A helical minibinder against ribosomal protein bL17

A phenylalanine sits in a loop near the amino terminus of bL17, an aromatic ring in a stretch crowded with lysine and arginine. This loop and the helices nearby form the site considered here, on a protein of the large subunit of the bacterial ribosome. The binder has 81 residues. All structures and effects on binding are predicted by computer, and none is measured.

The target sequence is MRHRKAGRKFGRRTNPRKNLFRNLAVSLILHERMTTTLAKAKTIQPIVERLVTLAREDTDHHRRLAWAQLGDQRAVAKLFDVIAPRFVGQPGGYTRIYRIGQRRGDGAPLALIEFVA

The starting binder is QDEEELEEDFIWFMWFITLFKAFLKLPPEEREEFKRDFKDDIEDFEEFIEEFLEFLEEQGGPGKAEKLEEVWRRFKEIIEQ

Computed backbone of the complex, before any changes:
Amino acid sequence: MRHRKAGRKFGRRTNPRKNLFRNLAVSLILHERMTTTLAKAKTIQPIVERLVTLAREDTDHHRRLAWAQLGDQRAVAKLFDVIAPRFVGQPGGYTRIYRIGQRRGDGAPLALIEFVA
Amino acid sequence: QDEEELEEDFIWFMWFITLFKAFLKLPPEEREEFKRDFKDDIEDFEEFIEEFLEFLEEQGGPGKAEKLEEVWRRFKEIIEQ
């Protein structure tokens, strides 16, 4: 039987877990290219491209939503002020993944992901 | 303020749904890489999902969490392959 305490707030307990892929997305936005495993690149790609689509319309609401996902002021600023303006009029296809070899320890396929412009 | 935190939690779940869809599109060999790389993250996230499903049912009544629960169940089945 599950025990429930009065006053428990859902979001408070799970804040550390909200970092799943957040750091990868922030890194890509700040540096515009990065090396990671192929699986990580493929899974973060749609997340980052959704953020670019969001940022093509620069509103206070959209910046707040991007902040909620990224948690990094520099990344939000770069996303809206630098990256998204390059893709005005483009409905998608903002990043590209290149296979670049294997990680030495476990042989995991490595990839470079970068913004295309 | 509590409403802003809840909105952020729902945005995070939309991020998570996007992740699941991307994972489901991976070829089987790439799914195995994902499972190795995110094993601890997935285990931590399972607790989060189960608590969120319970929260949704408490707030929205019976069946409110059914769609997300099905997506989560499907994800776990594939992970255990």
């Amino acid at each position: 039987m599950r025990h429930r305490k009065a006053g428990r707030k859902f979001g408070r307990r799970t804040n550390p877990r909200k970092n799943l892929f957040r750091n990868l997305a922030v890194s890509l936005i700040l540096h515009e290219r990065m090396t990671t495993t192929l699986a990580k690149a493929k899974t973060i790609q749609p997340i980052v491209e959704r953020l670019v689509t969001l940022a093509r319309e620069d509103t206070d609401h959209h910046r707040r939503l991007a902040w909620a996902q990224l948690g990094d002021q520099r990344a939000v600023a770069k996303l809206f002020d630098v990256i998204a303006p390059r893709f005005v009029g483009q409905p998608g296809g903002y990043t590209r993944i290149y296979r670049i070899g294997q990680r030495r320890g476990d042989g995991a396929p490595l990839a470079l992901i970068e913004f295309v412009a | 303020q509590d409403e802003e935190e809840l909105e952020e939690d729902f945005i995070w779940f939309m991020w998570f749904i996007t992740l699941f869809k991307a994972f489901l599109k991976l070829p089987p060999e790439e799914r195995e890489e994902f499972k190795r790389d995110f094993k601890d993250d997935i285990e931590d996230f399972e607790e989060f999902i189960e608590e969120f499903l319970e929260f949704l049912e408490e707030q929205g009544g019976p069946g409110k969490a059914e769609k997300l629960e099905e997506v989560w169940r499907r994800f776990k089945e594939i992970i255990e392959q």

The starting design has no reliable modelled position on the target. Each trial makes substitutions in the binder and is compared with the reference, the best design up to that point. Substitutions are tested in pairs, so an outcome belongs to both.

The first trial combines I11T in the binder's first helix with E30Y in its second, and ranks lower. Neither this variant nor its parent settles convincingly on the target, so there are no contacts to explain the difference. The starting design remains the reference.

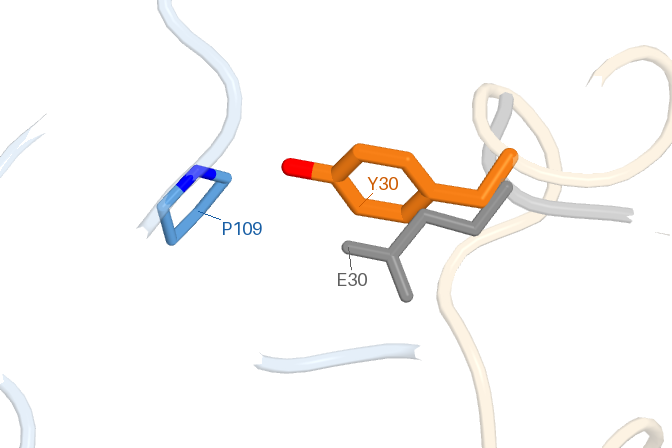
E30Y near target Pro109, with the old binder laid onto the new pose; the old side chain is gray, the new one orange and the target blue. These views use one predicted model apiece and draw its polar contacts as dashes; the text counts only contacts that most of the models share.

W12R and W15F, both in the first helix, give a far better predicted binder. A defined complex appears, with binder Phe15 lying against Ile47, Arg50, Leu51 and Gln69 of the target, while binder Arg12 just grazes Gln69. A phenyl ring suits the aliphatic side chains here and may fit where the larger indole cannot, although the removal of Trp12 could matter as well. Both substitutions enter the reference.

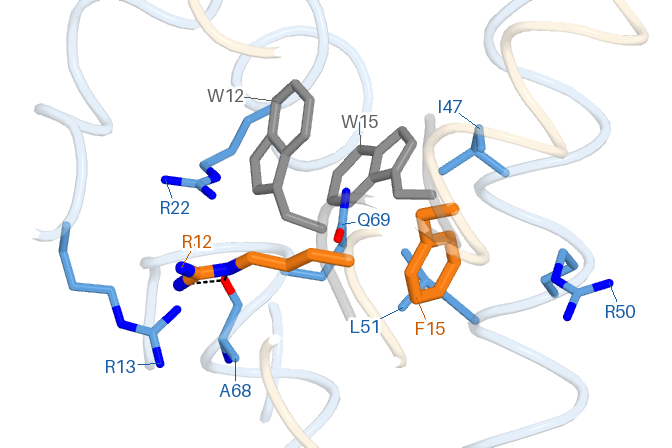
W15F and W12R with target Arg13, Arg22, Ile47, Arg50, Leu51, Ala68 and Gln69.

With F34L and F55L in the second helix, the modelled interaction gets much stronger. Binder Phe34 rested on target Thr43, whereas Leu34 lies against Phe21, Ala39 and Lys40. Leu55 keeps its predecessor's contact with the loop phenylalanine, target Phe10. Binder Glu5 gains a salt bridge to target Arg12 and binder Asp37 meets target Leu20, while binder Glu33 loses its bridge to Lys40. The smaller leucines perhaps let the helix seat better. This design becomes the reference.

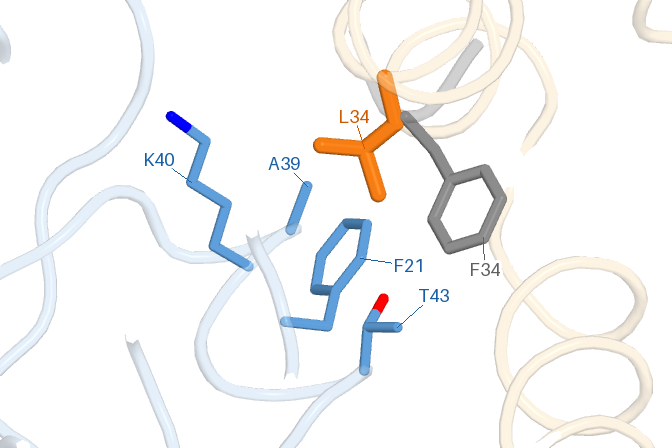
F34L with target Phe21, Ala39, Lys40 and Thr43.

The pair E5Q and F38I ranks far lower. Neutral Gln5 gives up the salt bridge to target Arg12. Ile38 still reaches target Phe21, as Phe38 did, and adds Leu20, but binder Phe48 and Phe52 leave target Phe10 and binder Glu4 parts from Arg64. Both the lost charge and the lost ring are plausible causes.

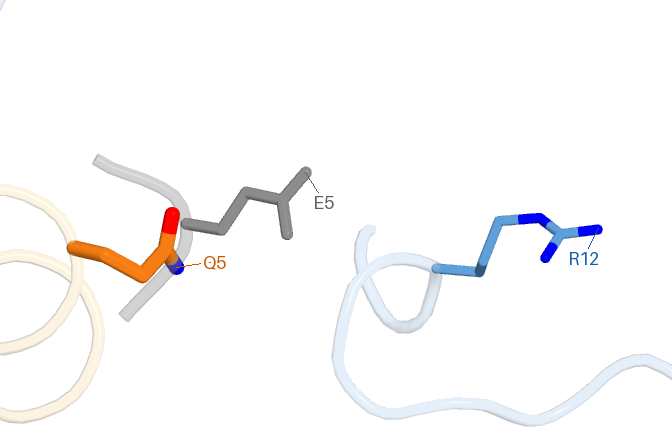
E5Q beside target Arg12.

F15W together with L34S is predicted to be very harmful. Binder Phe15 had covered the patch around target Ile47, and Leu34 the one around Ala39; the variant has no dependable placement at all. Tryptophan at 15 also accompanied the unplaced starting design, which suggests that it is too bulky, but a small polar serine at 34 could be just as damaging.

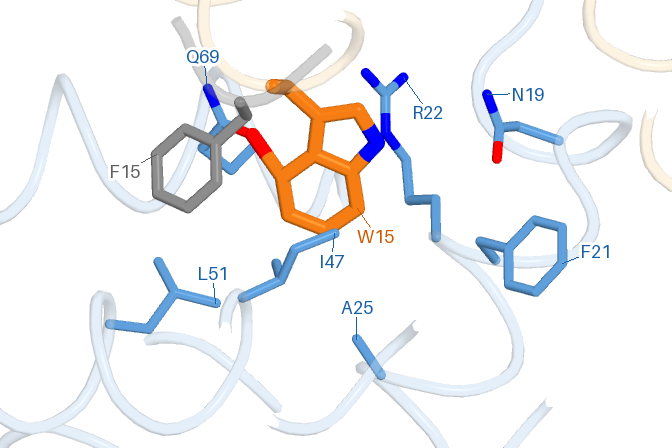
F15W with target Asn19, Phe21, Arg22, Ala25, Ile47, Leu51 and Gln69.

M14Q with F38I is far inferior by the score. Binder Gln14 forms a hydrogen bond to target Arg50, which methionine only brushed, and Ile38 stays on target Phe21. However, binder Glu51 and Leu55 withdraw from target Phe10, and the Glu5 salt bridge breaks. The new hydrogen bond does not appear to repay these losses.

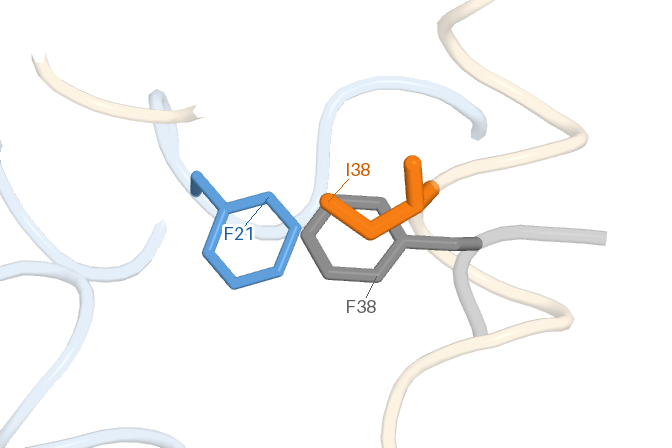
F38I beside target Phe21.

E4V and D9E, early in the first helix, make a poorer predicted binder. Valine cannot maintain the salt bridge from binder Glu4 to target Arg64 and hardly reaches that residue. Glu9 keeps the charge of Asp9 but not its contact with target Phe10, and binder Phe52 leaves that ring too. Even a conservative substitution may alter local packing.

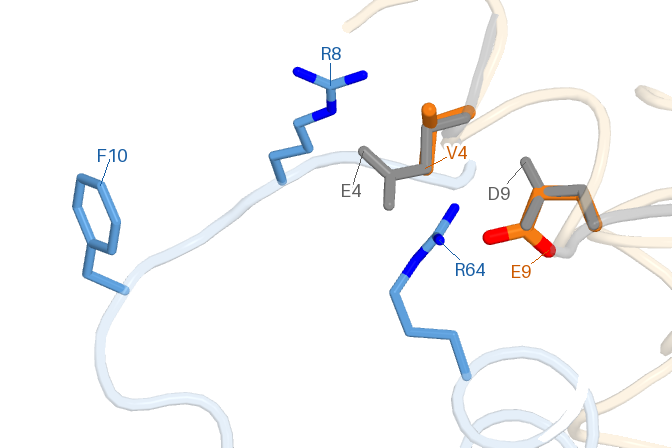
D9E and E4V with target Arg8, Phe10 and Arg64.

When E4Y is paired with L34V, the modelled interaction gets weaker. Binder Tyr4 finds no lasting partner in place of target Arg64. Val34 retains Ala39 but loses Phe21 and Lys40, as might be expected of a shorter side chain. Binder Glu33 and Asp37 take up contacts with Lys40, while Phe52 and Leu55 come away from target Phe10.

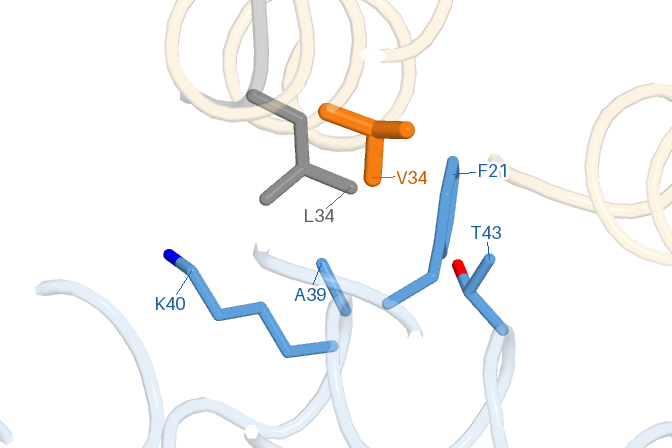
L34V with target Phe21, Ala39, Lys40 and Thr43.

A trial of E4Q and M14W ranks much lower. Binder Trp14 lies more fully on target Arg50 than methionine did, but Gln4 makes only a glancing contact with Arg64. Since glutamine is close to glutamate in shape, the missing charge probably explains that loss. The Glu5 bridge also goes, along with the contacts of binder Phe52 and Leu55 with target Phe10.

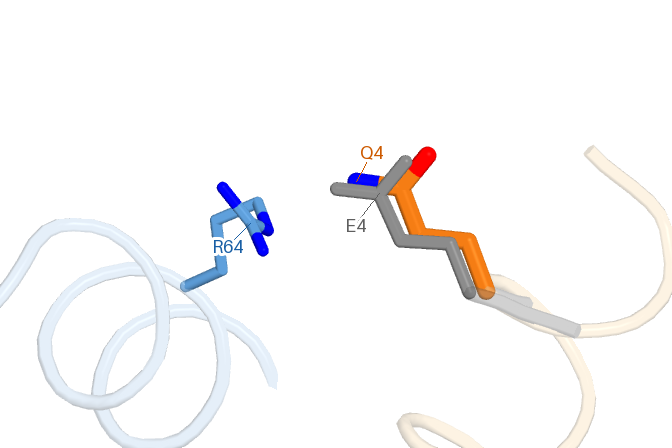
E4Q beside target Arg64.

F15Q and E33T are predicted to do considerable harm. Binder Gln15 hydrogen-bonds to target Asn19 and still meets Ile47, but abandons Arg50, Leu51 and Gln69. Thr33 touches target Ala108 and lacks the hydrogen bond that Glu33 made to Thr37. The binder shifts, and Glu4 and Glu5 lose their salt bridges. An amide seems a poor replacement for a ring on a largely nonpolar patch.

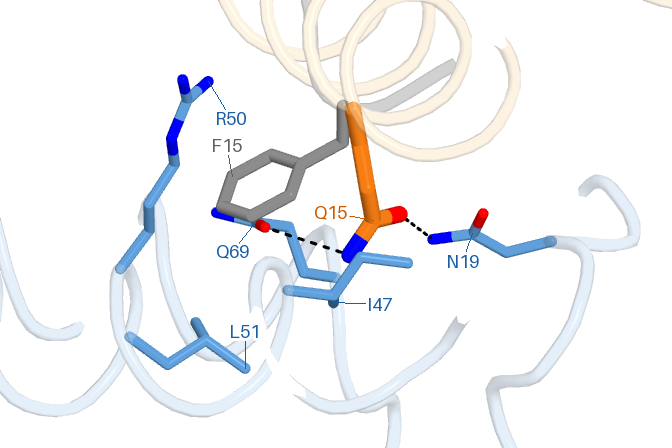
F15Q with target Asn19, Ile47, Arg50, Leu51 and Gln69.

The variant carrying E4L and F48Y is inferior by the score. Binder Leu4 merely skims target His61 and Arg64, with no salt bridge. Tyr48 differs from phenylalanine only by a hydroxyl, yet it no longer holds target Phe10, and the binder moves. The hydroxyl may be awkward to accommodate, although the other replacements of Glu4 also rank lower without it.

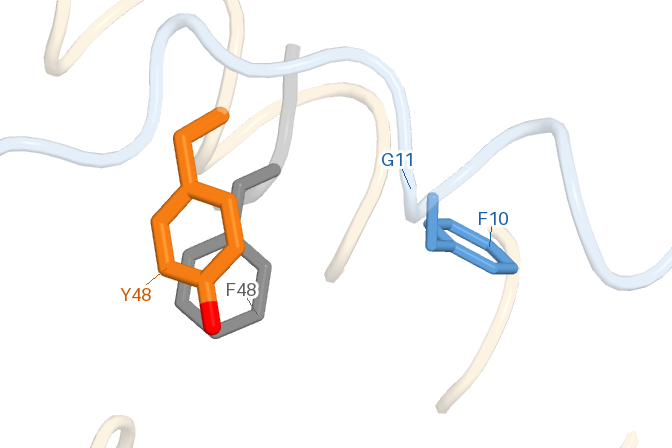
F48Y with target Phe10 and Gly11.

D9W and I11Y place larger aromatic residues on the first helix, and the design ranks lower. Binder Trp9 lies on target Arg13, whereas Asp9 lay on Phe10. Tyr11 keeps the contact of isoleucine with target Leu65 and adds a hydrogen bond, involving backbone, to Gln69. The binder is displaced, possibly by the added bulk, and Phe15 trades Arg50 and Leu51 for Arg22.

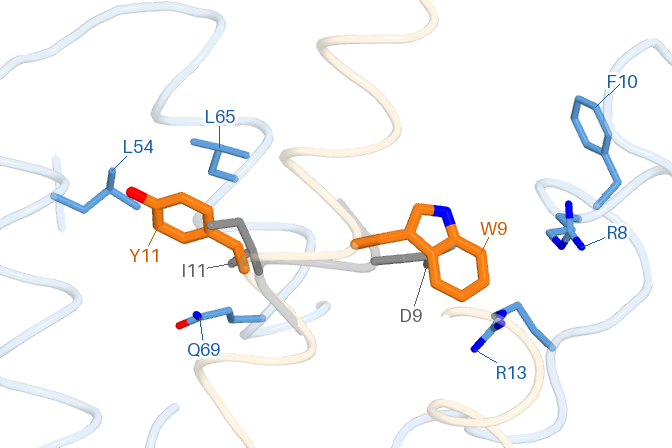
I11Y and D9W with target Arg8, Phe10, Arg13, Leu54, Leu65 and Gln69.

E30D and E33L, in the second helix, weaken the modelled interaction. Binder Asp30 remains on target Ala39 but loses the salt bridge to Lys42, presumably because it is a methylene shorter than glutamate. Leu33 cannot hydrogen-bond to target Thr37 and only grazes Asp106 and Ala108. In the shifted complex, binder Glu7 pairs with Arg64 in place of Glu4, and Phe48 leaves target Phe10.

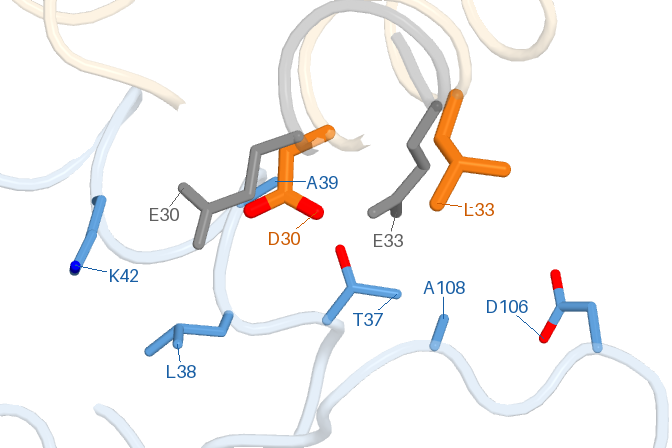
E30D and E33L with target Thr37, Leu38, Ala39, Lys42, Asp106 and Ala108.

Combining F16A with F38M yields a much poorer predicted binder. Binder Phe16 had only a marginal contact with target Asn19, and alanine has none. Met38 spreads over target Leu20 and Lys40 as well as Phe21, but binder Glu33 moves from Thr37 toward Asp106, a like charge. That repulsion may contribute, as may the removal of large rings that could support the binder's own fold.

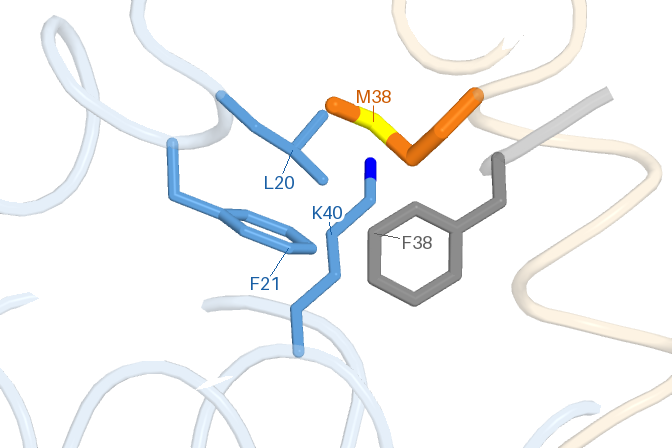
F38M with target Leu20, Phe21 and Lys40, the old binder laid onto the new pose.

R12S, with L26F in the loop between the first two helices, ranks far lower. In the reference, binder Arg12 rests on target Ala68, despite the nearby positive charge of Arg22, and Leu26 rests on Lys42. The variant cannot be placed with any certainty. Serine may be too short to reach Ala68, or phenylalanine too large for the loop.

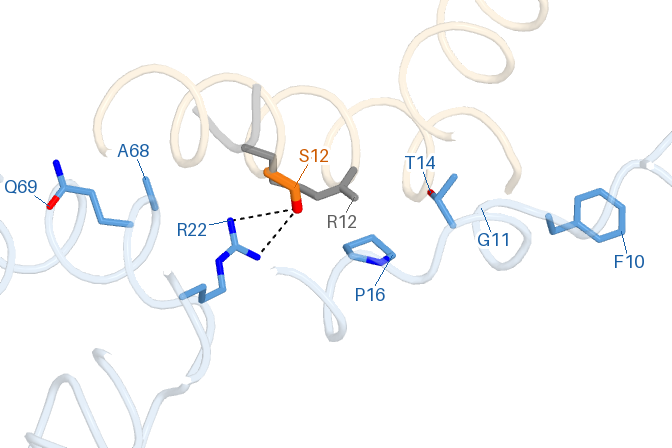
R12S with target Phe10, Gly11, Thr14, Pro16, Arg22, Ala68 and Gln69.

L6Y and T18E are predicted to be harmful. Binder Tyr6 loses the faint contact of leucine with target Phe10. Glu18 gains a salt bridge to target Arg50 and stays on Ile47, but gives up the contact of threonine with Pro46. The cost of holding a charge against a nonpolar surface may outweigh the new ion pair.

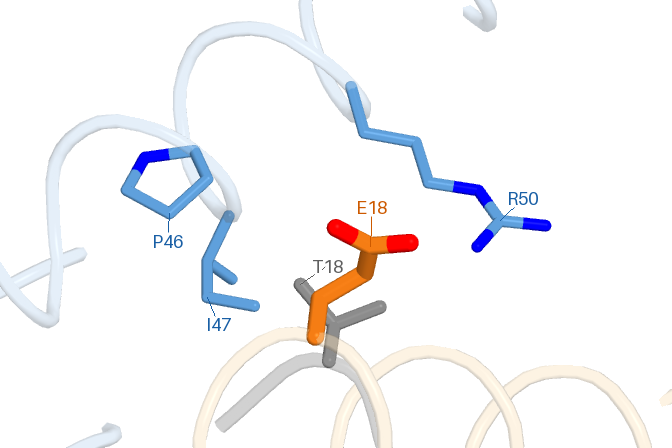
T18E with target Pro46, Ile47 and Arg50.

I11A in the first helix and D44Q in the second are predicted to be helpful. Although smaller than isoleucine, binder Ala11 touches target Gln69 as well as Leu65, which suggests a closer approach of the helix. Gln44 exchanges a light contact with target Thr14 for equally light ones with Pro16, Lys18 and Asn19. Binder Phe15 moves from Arg50 and Leu51 to Arg22, Thr18 meets Arg50, and the Glu5 salt bridge is lost. Both substitutions pass into the reference.

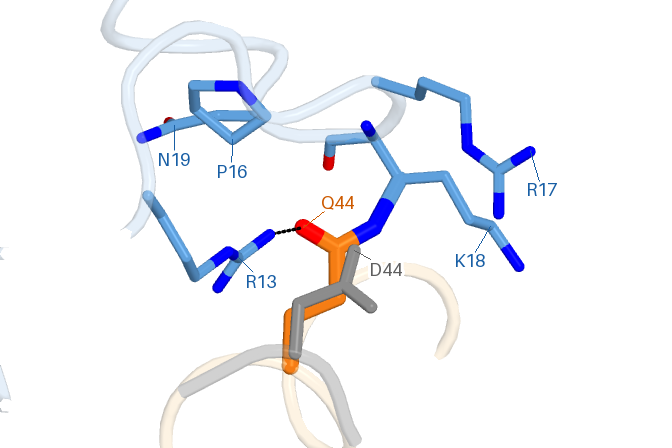
D44Q with target Arg13, Pro16, Arg17, Lys18 and Asn19.

With F38I and I49V, the modelled interaction gets much weaker. Binder Ile38 still touches target Phe21, now joined by Phe15 and Leu34, and position 49 has no persistent target contact before or after. The contacts do not explain the drop. F38I is common to this and two earlier large declines, which points to a need for the aromatic ring, though it is never tested alone.

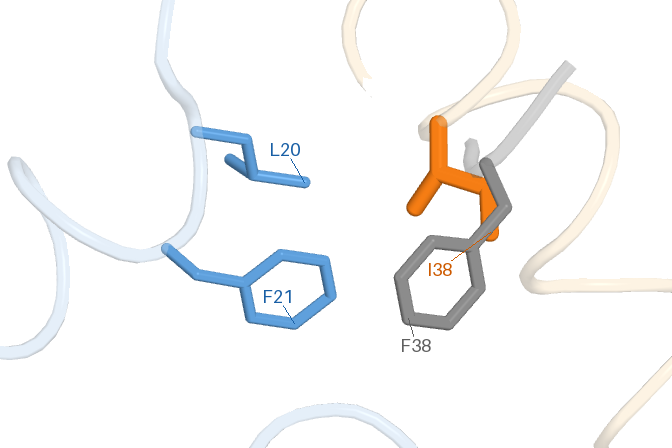
F38I with target Leu20 and Phe21.

The best design overall carries I11A, W12R, W15F, F34L, D44Q and F55L. It ranks far higher than the start, and its interface is predicted with confidence.

Its sequence is QDEEELEEDFARFMFFITLFKAFLKLPPEEREELKRDFKDDIEQFEEFIEEFLELLEEQGGPGKAEKLEEVWRRFKEIIEQ

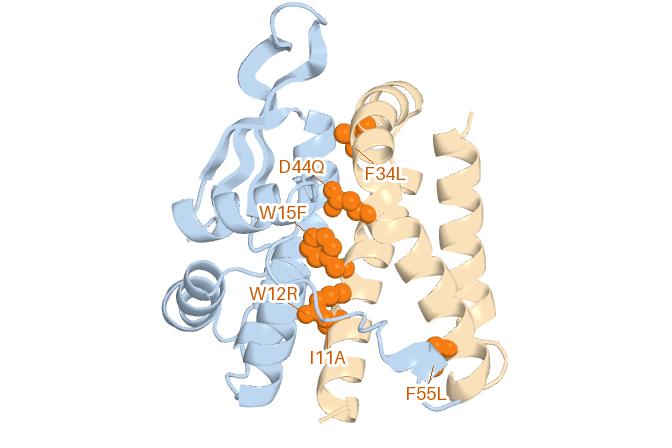
The final complex, with the target pale blue, the binder pale orange and the side chains that differ from the start as orange spheres.

The predictions favor a binder that covers the nonpolar patches of this basic target with side chains of well-matched size. On the first helix, that means phenylalanine at 15 against target Ile47, Arg22 and Gln69, a small residue at 11 against Leu65, arginine at 12 hydrogen-bonded to the backbone of Ala68, and uncharged Thr18 over Pro46. On the second, it means leucine at 34 against target Ala39 and Lys40, phenylalanine at 38 against Phe21, and Phe48 and Phe52 against the loop's Phe10, which binder Asp9 and Glu51 also touch.

Acidic binder residues supply the polar contacts: Glu30 pairs with target Lys42, Asp37 with Lys40, Glu33 hydrogen-bonds to Thr37, and Asp41 to the backbone of Leu20. Glu4 and Glu5 appear worth keeping, although their salt bridges are absent from the final model.

Within the limits of paired substitutions, the predictions disfavor tryptophan or glutamine at 15, smaller residues at 34, nonaromatic residues at 38, a shortened acid at 30, and new polar contacts that come at the expense of nonpolar packing.